# Reshaping a nanobody's interface with RuvB

A tyrosine sits on a short helix near the end of the target chain, with the long third binding loop of a nanobody draped across its ring. The target is a portion of RuvB, the bacterial helicase that drives branch migration at Holliday junctions, and the nanobody is a 118-residue starting design.

Target sequence: MRDFAQIMGDGVIDDLITDKALTMLDVDHEGLDYVDQKILRTMIEMYGGGPVGLGTLSVNIAEERETVEDMYEPYLIQKGFIMRTRSGRVATAKAYEHLGYEYNEK

Starting nanobody: QVQLQESGGGLVQPGGSLRLSCAASGSTSGINVMGWYRQVPGKERELVATIIRDGDTAFADSARGRFTISRGNAKNTVYLQMNNLKPEDTAVYYCWSPNTGDKPSLTWGQGTQVTVSS

Computed backbone of the complex, before any changes:
Amino acid sequence: MRDFAQIMGDGVIDDLITDKALTMLDVDHEGLDYVDQKILRTMIEMYGGGPVGLGTLSVNIAEERETVEDMYEPYLIQKGFIMRTRSGRVATAKAYEHLGYEYNEK
Amino acid sequence: QVQLQESGGGLVQPGGSLRLSCAASGSTSGINVMGWYRQVPGKERELVATIIRDGDTAFADSARGRFTISRGNAKNTVYLQMNNLKPEDTAVYYCWSPNTGDKPSLTWGQGTQVTVSS
Repeated sequence: MRDFAQIMGDGVIDDLITDKALTMLDVDHEGLDYVDQKILRTMIEMYGGGPVGLGTLSVNIAEERETVEDMYEPYLIQKGFIMRTRSGRVATAKAYEHLGYEYNEK
Repeated sequence: QVQLQESGGGLVQPGGSLRLSCAASGSTSGINVMGWYRQVPGKERELVATIIRDGDTAFADSARGRFTISRGNAKNTVYLQMNNLKPEDTAVYYCWSPNTGDKPSLTWGQGTQVTVSS
């Protein structure tokens, strides 16, 4: 958010400015934008949560491999939404819960 | 519908080992991903390890090198072997699996307590 705050002309970010920054970036409360969410929904709805290879994922979401691997995956991995395996990417329980899919406890 | 049941938890001294089991029952033919989470009371669940049908695995940094995950011969049971246990590993351990179908969903087990204490 520091770069966005400097664009807005203020070096100090408060809660209101932070909320406006997130809205202008069109991100959810975990910082996921449309493409992040599309990645997770594709993995979950079309591939049963994975594993999904980078090439297959990139084609399905209409993004270049480099964009997915370098721009989107690091944050999704850091926040715990996906994991890499040798067979591809796997969506985690956090991804399912974040996007509001049903779960059965007990 | 899938049901998951964990077992193998208990009390162990630091440096010790435990093996957790998760048995899946019901409509298990569609299970591709199974994994383990753990939760300390008052904290969010933490991913520990994941295994997929073909045997590939993934681990959180806290588990890497000390834990292994495997599937049983029938592929409906997953094992978490925990070695060199530390007090920080004390938690309720949950087995987790997504369900396949028209509406994606996930199943959690009931949990098994692991306590690492001197």

Residues are numbered sequentially along each chain, not by an antibody scheme. Every structure and every effect on binding described here is computed, not measured.

The tyrosine is the target's Y96. The nanobody's third loop, CDR3, covers it and its neighbors, while CDR1 meets target G50 and V90, and CDR2 meets target P51, M83, R86 and S87. Each variant makes one mutation in the working design, meaning the best sequence so far, and is compared with it.

## 1. F59Y in CDR2

The nanobody's F59 only grazes target M83, and F59Y adds a hydroxyl to its ring. Following this mutation, the target is predicted to be bound about as well as by the working design. Tyrosine grazes M83 too, so the hydroxyl apparently finds nothing useful to do. F59 stays.

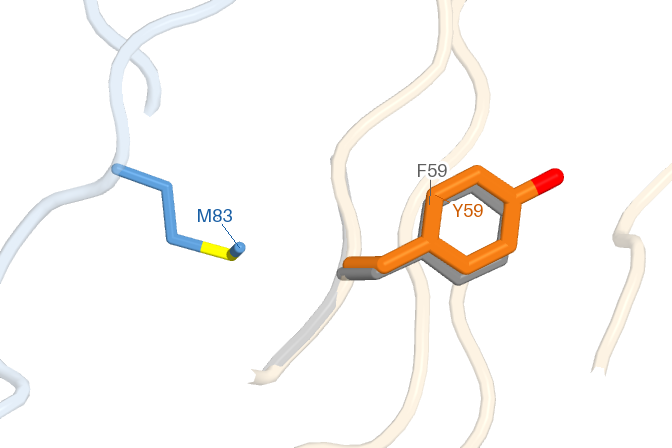
F59Y beside target M83, with the old side chain in gray, the new one in orange and the target in blue. In every panel, a dashed line is a polar contact in that particular model; the text counts only contacts that most of the models share.

## 2. V33H in CDR1

V33H puts a polar ring in place of a valine that rests against target V90. Taken alone, this variant is expected to bind about as tightly as the working design.

Histidine trades the V90 contact for a hydrogen bond to the backbone of target G49, while nanobody N32 loses its bond to the backbone of target G50. The gain and losses plausibly cancel, and the mutation is not kept.

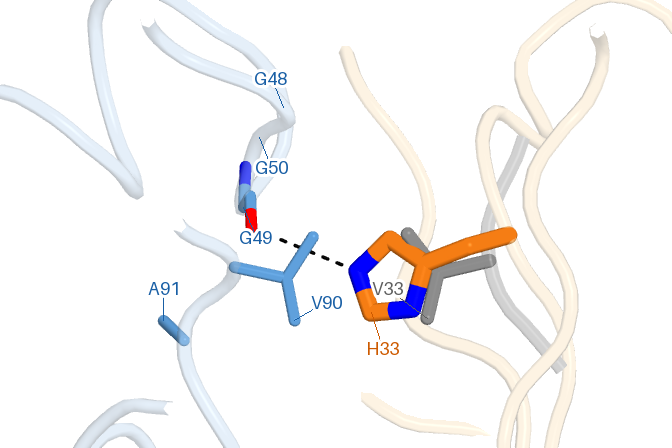
V33H with target G48, G49, G50, V90 and A91.

## 3. P104S in CDR3

The nanobody's P104 nestles against target I44, E45 and Y101. In the P104S variant, predicted recognition of the target is essentially intact. Serine keeps only the Y101 contact, which suggests that a small residue can manage here without proline's rigidity or its other contacts. With no clear gain, proline remains.

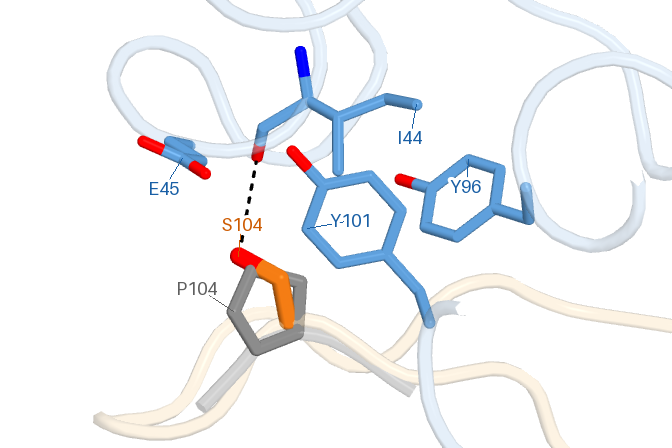
P104S with target I44, E45, Y96 and Y101.

## 4. W96K in CDR3

The nanobody's W96 lays its broad ring against target T92 and A93. With W96K installed, the nanobody is predicted to be a far inferior binder.

The variant cannot be placed reliably on the target, so its contacts are unknown. A flexible, charged lysine probably cannot replace the flat surface that tryptophan offers these small residues. W96 is retained.

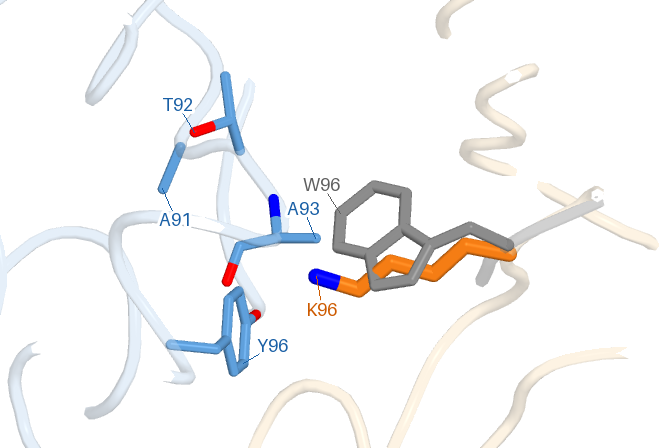
W96K laid onto the earlier design's pose, with target A91, T92, A93 and Y96.

## 5. L106V in CDR3

L106V shortens a leucine that touches target A93, Y96 and Y103, and whose backbone hydrogen-bonds to the backbones of target E102 and N104. After this mutation, the target is expected to be bound about as well as before.

Valine gives up A93 and the N104 bond but holds the rest. A smaller hydrophobic group seems adequate while it still reaches both tyrosines. The working design is unchanged.

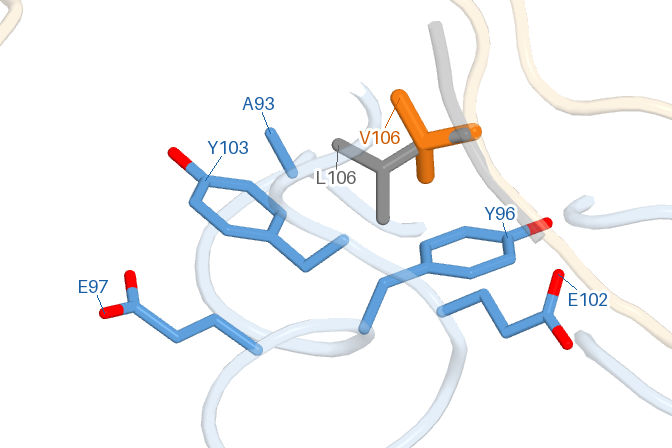
L106V with target A93, Y96, E97, E102 and Y103.

## 6. D56L in CDR2

The nanobody's D56 lies against target R86 and hydrogen-bonds to both the backbone and side chain of target S87. On its own, D56L is predicted to make binding less tight.

No trustworthy pose emerges for the variant. Leucine branches much as aspartate does, but its side chain cannot form hydrogen bonds or offer a negative charge to the arginine, which likely explains the drop. D56 stays.

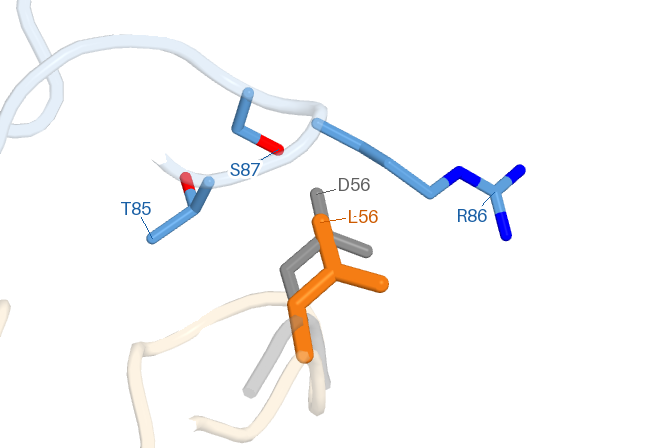
D56L with target T85, R86 and S87.

## 7. T107S in CDR3

T107S removes a methyl group from a threonine that just brushes target N104. In this variant, modelled recognition of the target is better.

Serine forms a hydrogen bond to N104, perhaps because its hydroxyl can turn more freely without the methyl. Elsewhere, nanobody W108 settles against target E97, and nanobody V33 eases away from target V90. T107S joins the working design.

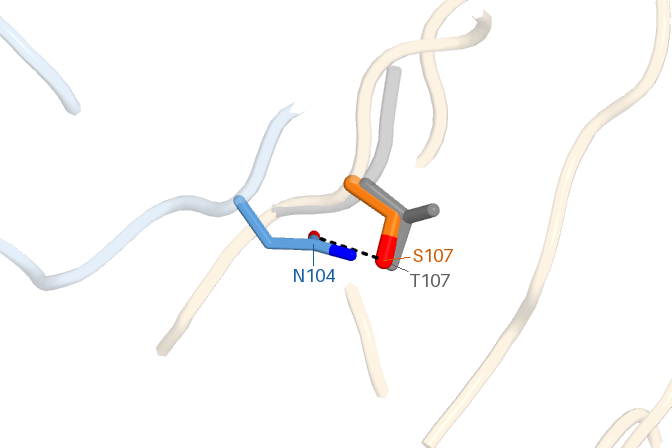
T107S beside target N104.

## 8. T100A in CDR3

The nanobody's T100 has no consistent contact with the target. With T100A in place, the nanobody is expected to be an inferior binder.

Alanine has no consistent contact either. Nanobody V33 regains target V90, but nanobody Y37 loses a hydrogen bond to the backbone of target K94, and W108 no longer rests on target E97. Direct contacts don't explain the result; threonine may help hold the loop in shape. T100 is kept.

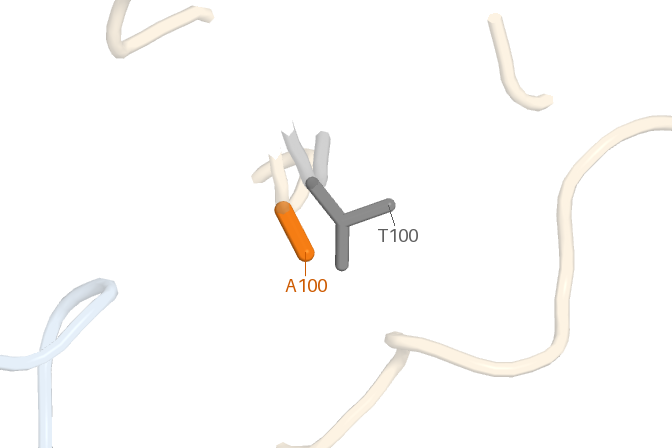
T100A, with no target residue close enough to be drawn.

## 9. P104F in CDR3

P104F puts a large aromatic ring where the nanobody's proline meets target I44, E45 and Y101. Following this mutation, the target is predicted to be bound far worse than by the working design.

The variant's position on the target is uncertain. Since serine is tolerated here, the likelier problem is phenylalanine's bulk, rather than the loss of proline. The mutation is dropped.

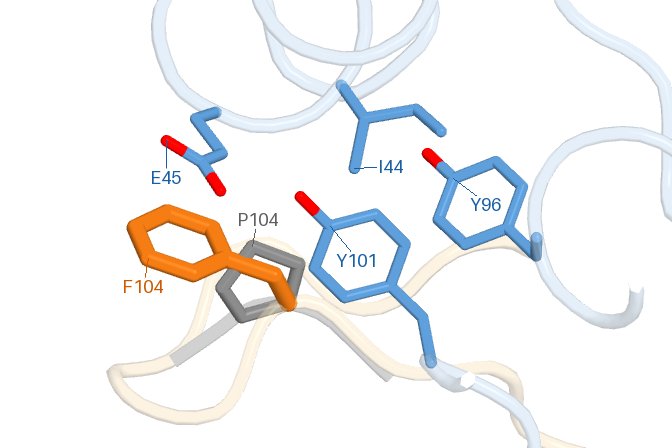
P104F with target I44, E45, Y96 and Y101.

## 10. S107G in CDR3

S107G removes the nanobody side chain that hydrogen-bonds to target N104. Taken alone, this variant is expected to bind far less tightly than the working design.

Glycine scarcely reaches N104. Next door, nanobody W108 loses its backbone bond to that residue and its packing against target E97, and nanobody Y37 loses its bond to target K94. Besides lacking the hydroxyl, glycine may loosen a stretch that pairs with the target's backbone. S107 stays.

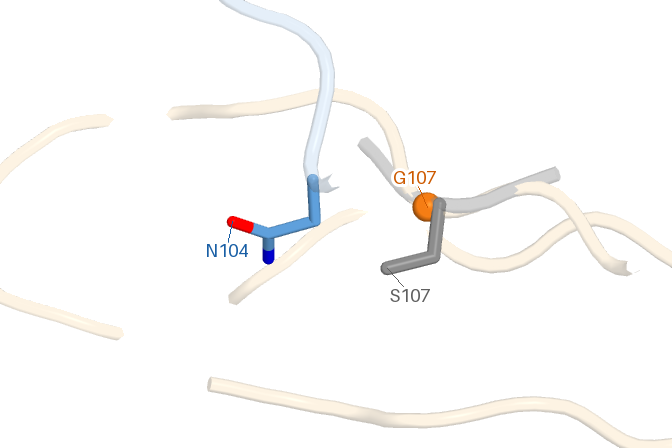
S107G beside target N104.

## 11. L106D in CDR3

The nanobody's L106 now touches target A93, Y96, E97 and Y103, with backbone bonds to target E102 and N104. In the L106D variant, predicted recognition is far poorer.

There is no dependable pose to inspect. Aspartate would presumably have to shed water to sit among the tyrosines, and its charge could be repelled by E97. The variant is set aside.

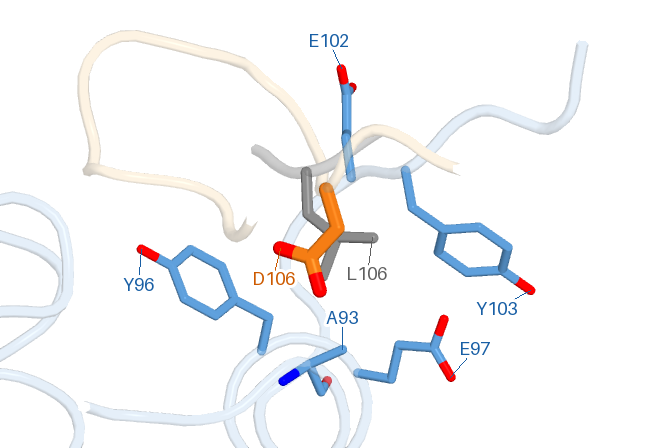
L106D laid onto the earlier design's pose, with target A93, Y96, E97, E102 and Y103.

## 12. V33I in CDR1

V33I adds one carbon to a valine that, in the working design, only skims target G50 and V90. With it installed, the nanobody is predicted to be a superior binder.

Isoleucine fits against target G49, G50 and V90. Glycines leave their backbone exposed, and the extra carbon seems to close the gap to that surface. Farther off, the hydrogen bonding between nanobody W108 and target N104 rearranges. V33I is carried forward alongside T107S.

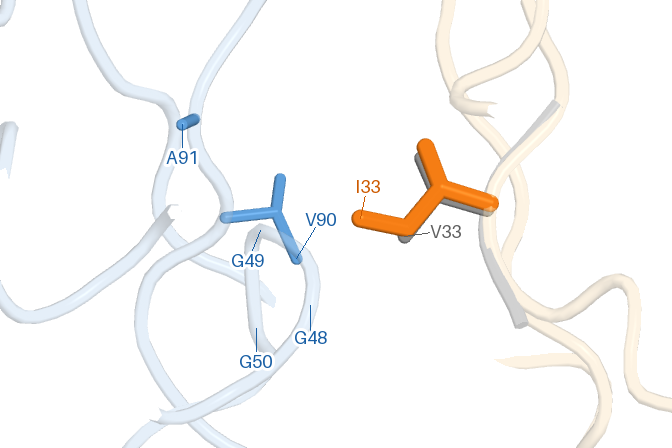
V33I with target G48, G49, G50, V90 and A91.

## 13. P104L in CDR3

P104L offers target I44, E45 and Y101 a leucine in place of the proline they touch. After this mutation, the target is expected to be bound much more weakly.

Leucine reaches E45 and Y101 but misses I44. Nanobody W96 gains contact with target Y96, but nanobody I33, Y37 and S105 lose their contacts with target G50, K94 and E102, respectively. Such scattered losses suggest that a bulky residue here shifts the whole nanobody, consistent with the serine and phenylalanine results. Proline stays.

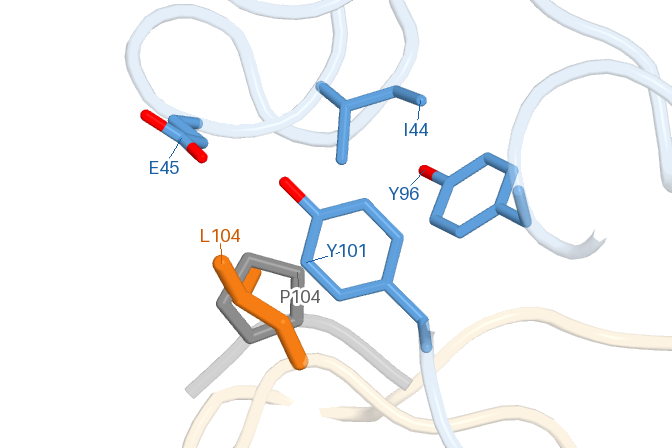
P104L with target I44, E45, Y96 and Y101.

## 14. I33L in CDR1

I33L moves the branch point of the side chain that covers target G49, G50 and V90. By itself, this mutation is predicted to make binding far less tight.

Leucine holds V90 but loses both glycines, and packing against target E97 passes from nanobody W108 to L106. The two side chains are isomers, so shape is the likely cause: branching close to the backbone may steer isoleucine toward the glycines. I33 is retained.

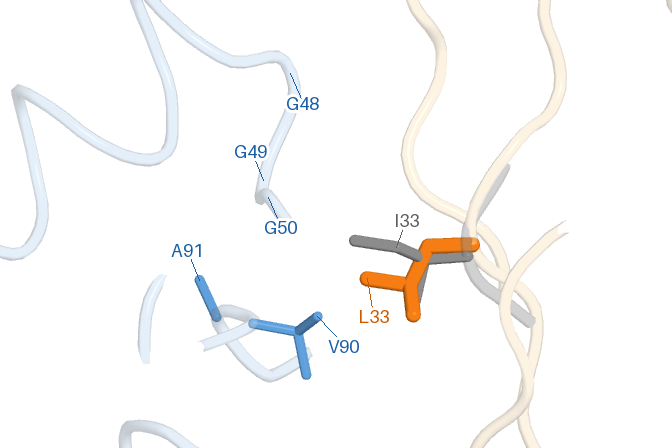
I33L with target G48, G49, G50, V90 and A91.

## 15. L106M in CDR3

At this stage, nanobody L106 contacts target A93, Y96 and Y103 and has a backbone bond to target E102. In the L106M variant, computed recognition is about unchanged.

Methionine exchanges A93 for target E97 and adds a backbone bond to target N104, while nanobody W96 gains target Y96. Against that, nanobody Y37 loses its bond to target K94, and target E97 loses both a salt bridge with nanobody R45 and packing from W108. The trade appears even, so the mutation is not adopted.

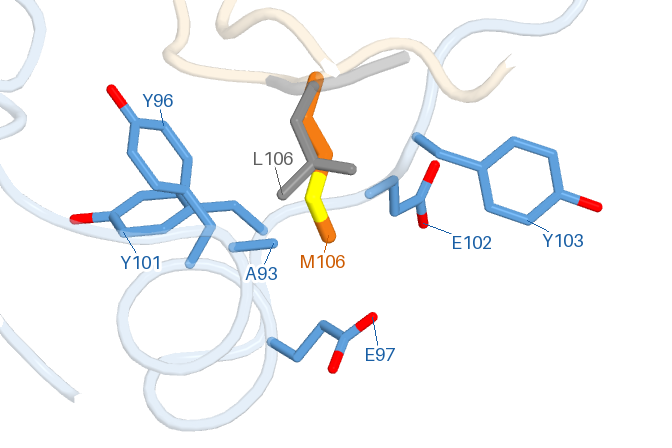
L106M with target A93, Y96, E97, Y101, E102 and Y103.

## 16. A58L in CDR2

The nanobody's A58 sets its methyl group against target M83. With A58L in place, the nanobody is expected to be a much weaker binder.

Leucine touches target T85 as well as M83. However, nanobody Y37 loses its bond to target K94, and W108 loses both its hydrogen bond and its packing with target E97. The larger side chain may act as a wedge, gaining a local contact at the expense of distant ones. A58 stays.

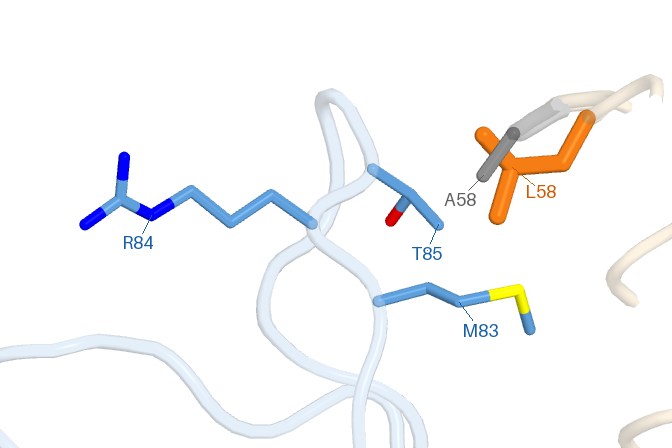
A58L with target M83, R84 and T85.

## 17. L106F in CDR3

L106F brings an aromatic ring to the spot where leucine meets target A93, Y96 and Y103 and pairs with the backbone of target E102. Following this mutation, the target is predicted to be bound better than by the working design.

Phenylalanine leaves A93 but lies against target Y96, E97, Y101, E102 and Y103, with backbone bonds to target E102 and N104. Nanobody W96 gains target Y96, and S105 bonds to target N104. Nanobody Y37, R45 and W108 lose polar links to target K94, E97 and N104, respectively. The ring's broad fit among the tyrosines probably outweighs those losses, and L106F is kept.

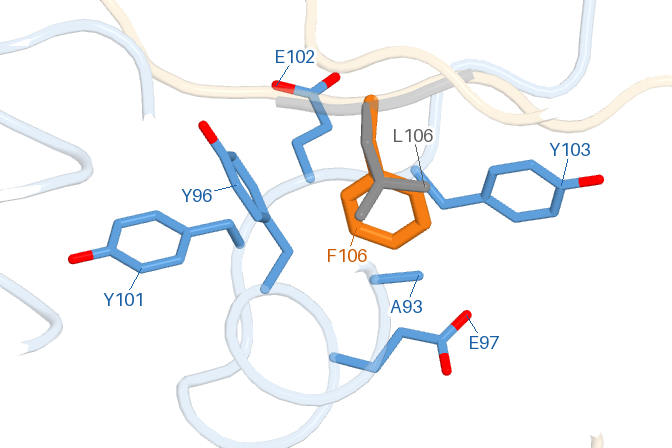
L106F with target A93, Y96, E97, Y101, E102 and Y103.

## What this target wants from a binder

The best design overall combines V33I, L106F and T107S. It is predicted to bind far better than the starting nanobody, and its interface is modelled with confidence.

Final nanobody: QVQLQESGGGLVQPGGSLRLSCAASGSTSGINIMGWYRQVPGKERELVATIIRDGDTAFADSARGRFTISRGNAKNTVYLQMNNLKPEDTAVYYCWSPNTGDKPSFSWGQGTQVTVSS

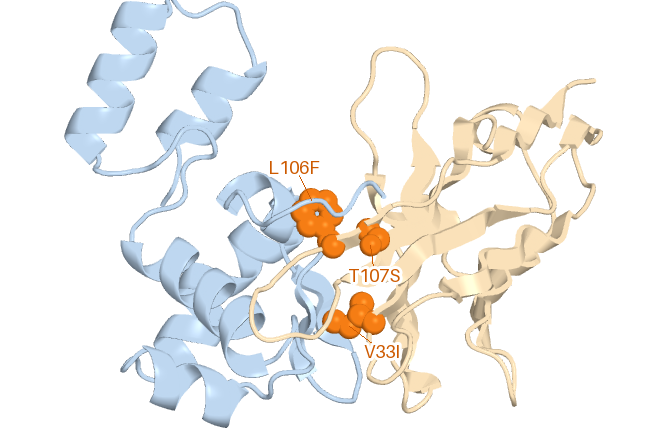
The final complex, with the target in pale blue, the nanobody in pale orange and the side chains changed by V33I, L106F and T107S as orange spheres.

The predictions favor an interface built around CDR3, with hydrophobic side chains covering the target's helix and nearby tyrosines. At nanobody position 106, phenylalanine does best, while leucine, valine and methionine are serviceable. Tryptophan suits position 96, and the charged replacements tried at these two positions fare very badly. At 107, serine is favored for its likely useful bond to target N104, and glycine is best avoided. Framework residues Y37 and W108 also contact the helix, though neither is tested by mutation.

In the other loops, the predictions prefer isoleucine at nanobody position 33, spanning target G49, G50 and V90, where leucine is no substitute. They also prefer aspartate to leucine at 56, facing target R86 and S87.

Finally, they favor keeping compact positions compact: alanine at nanobody position 58, and proline or serine at 104. Added bulk at either carries a large predicted cost. Even T100, which has no steady contact with the target, is better left as threonine than trimmed to alanine.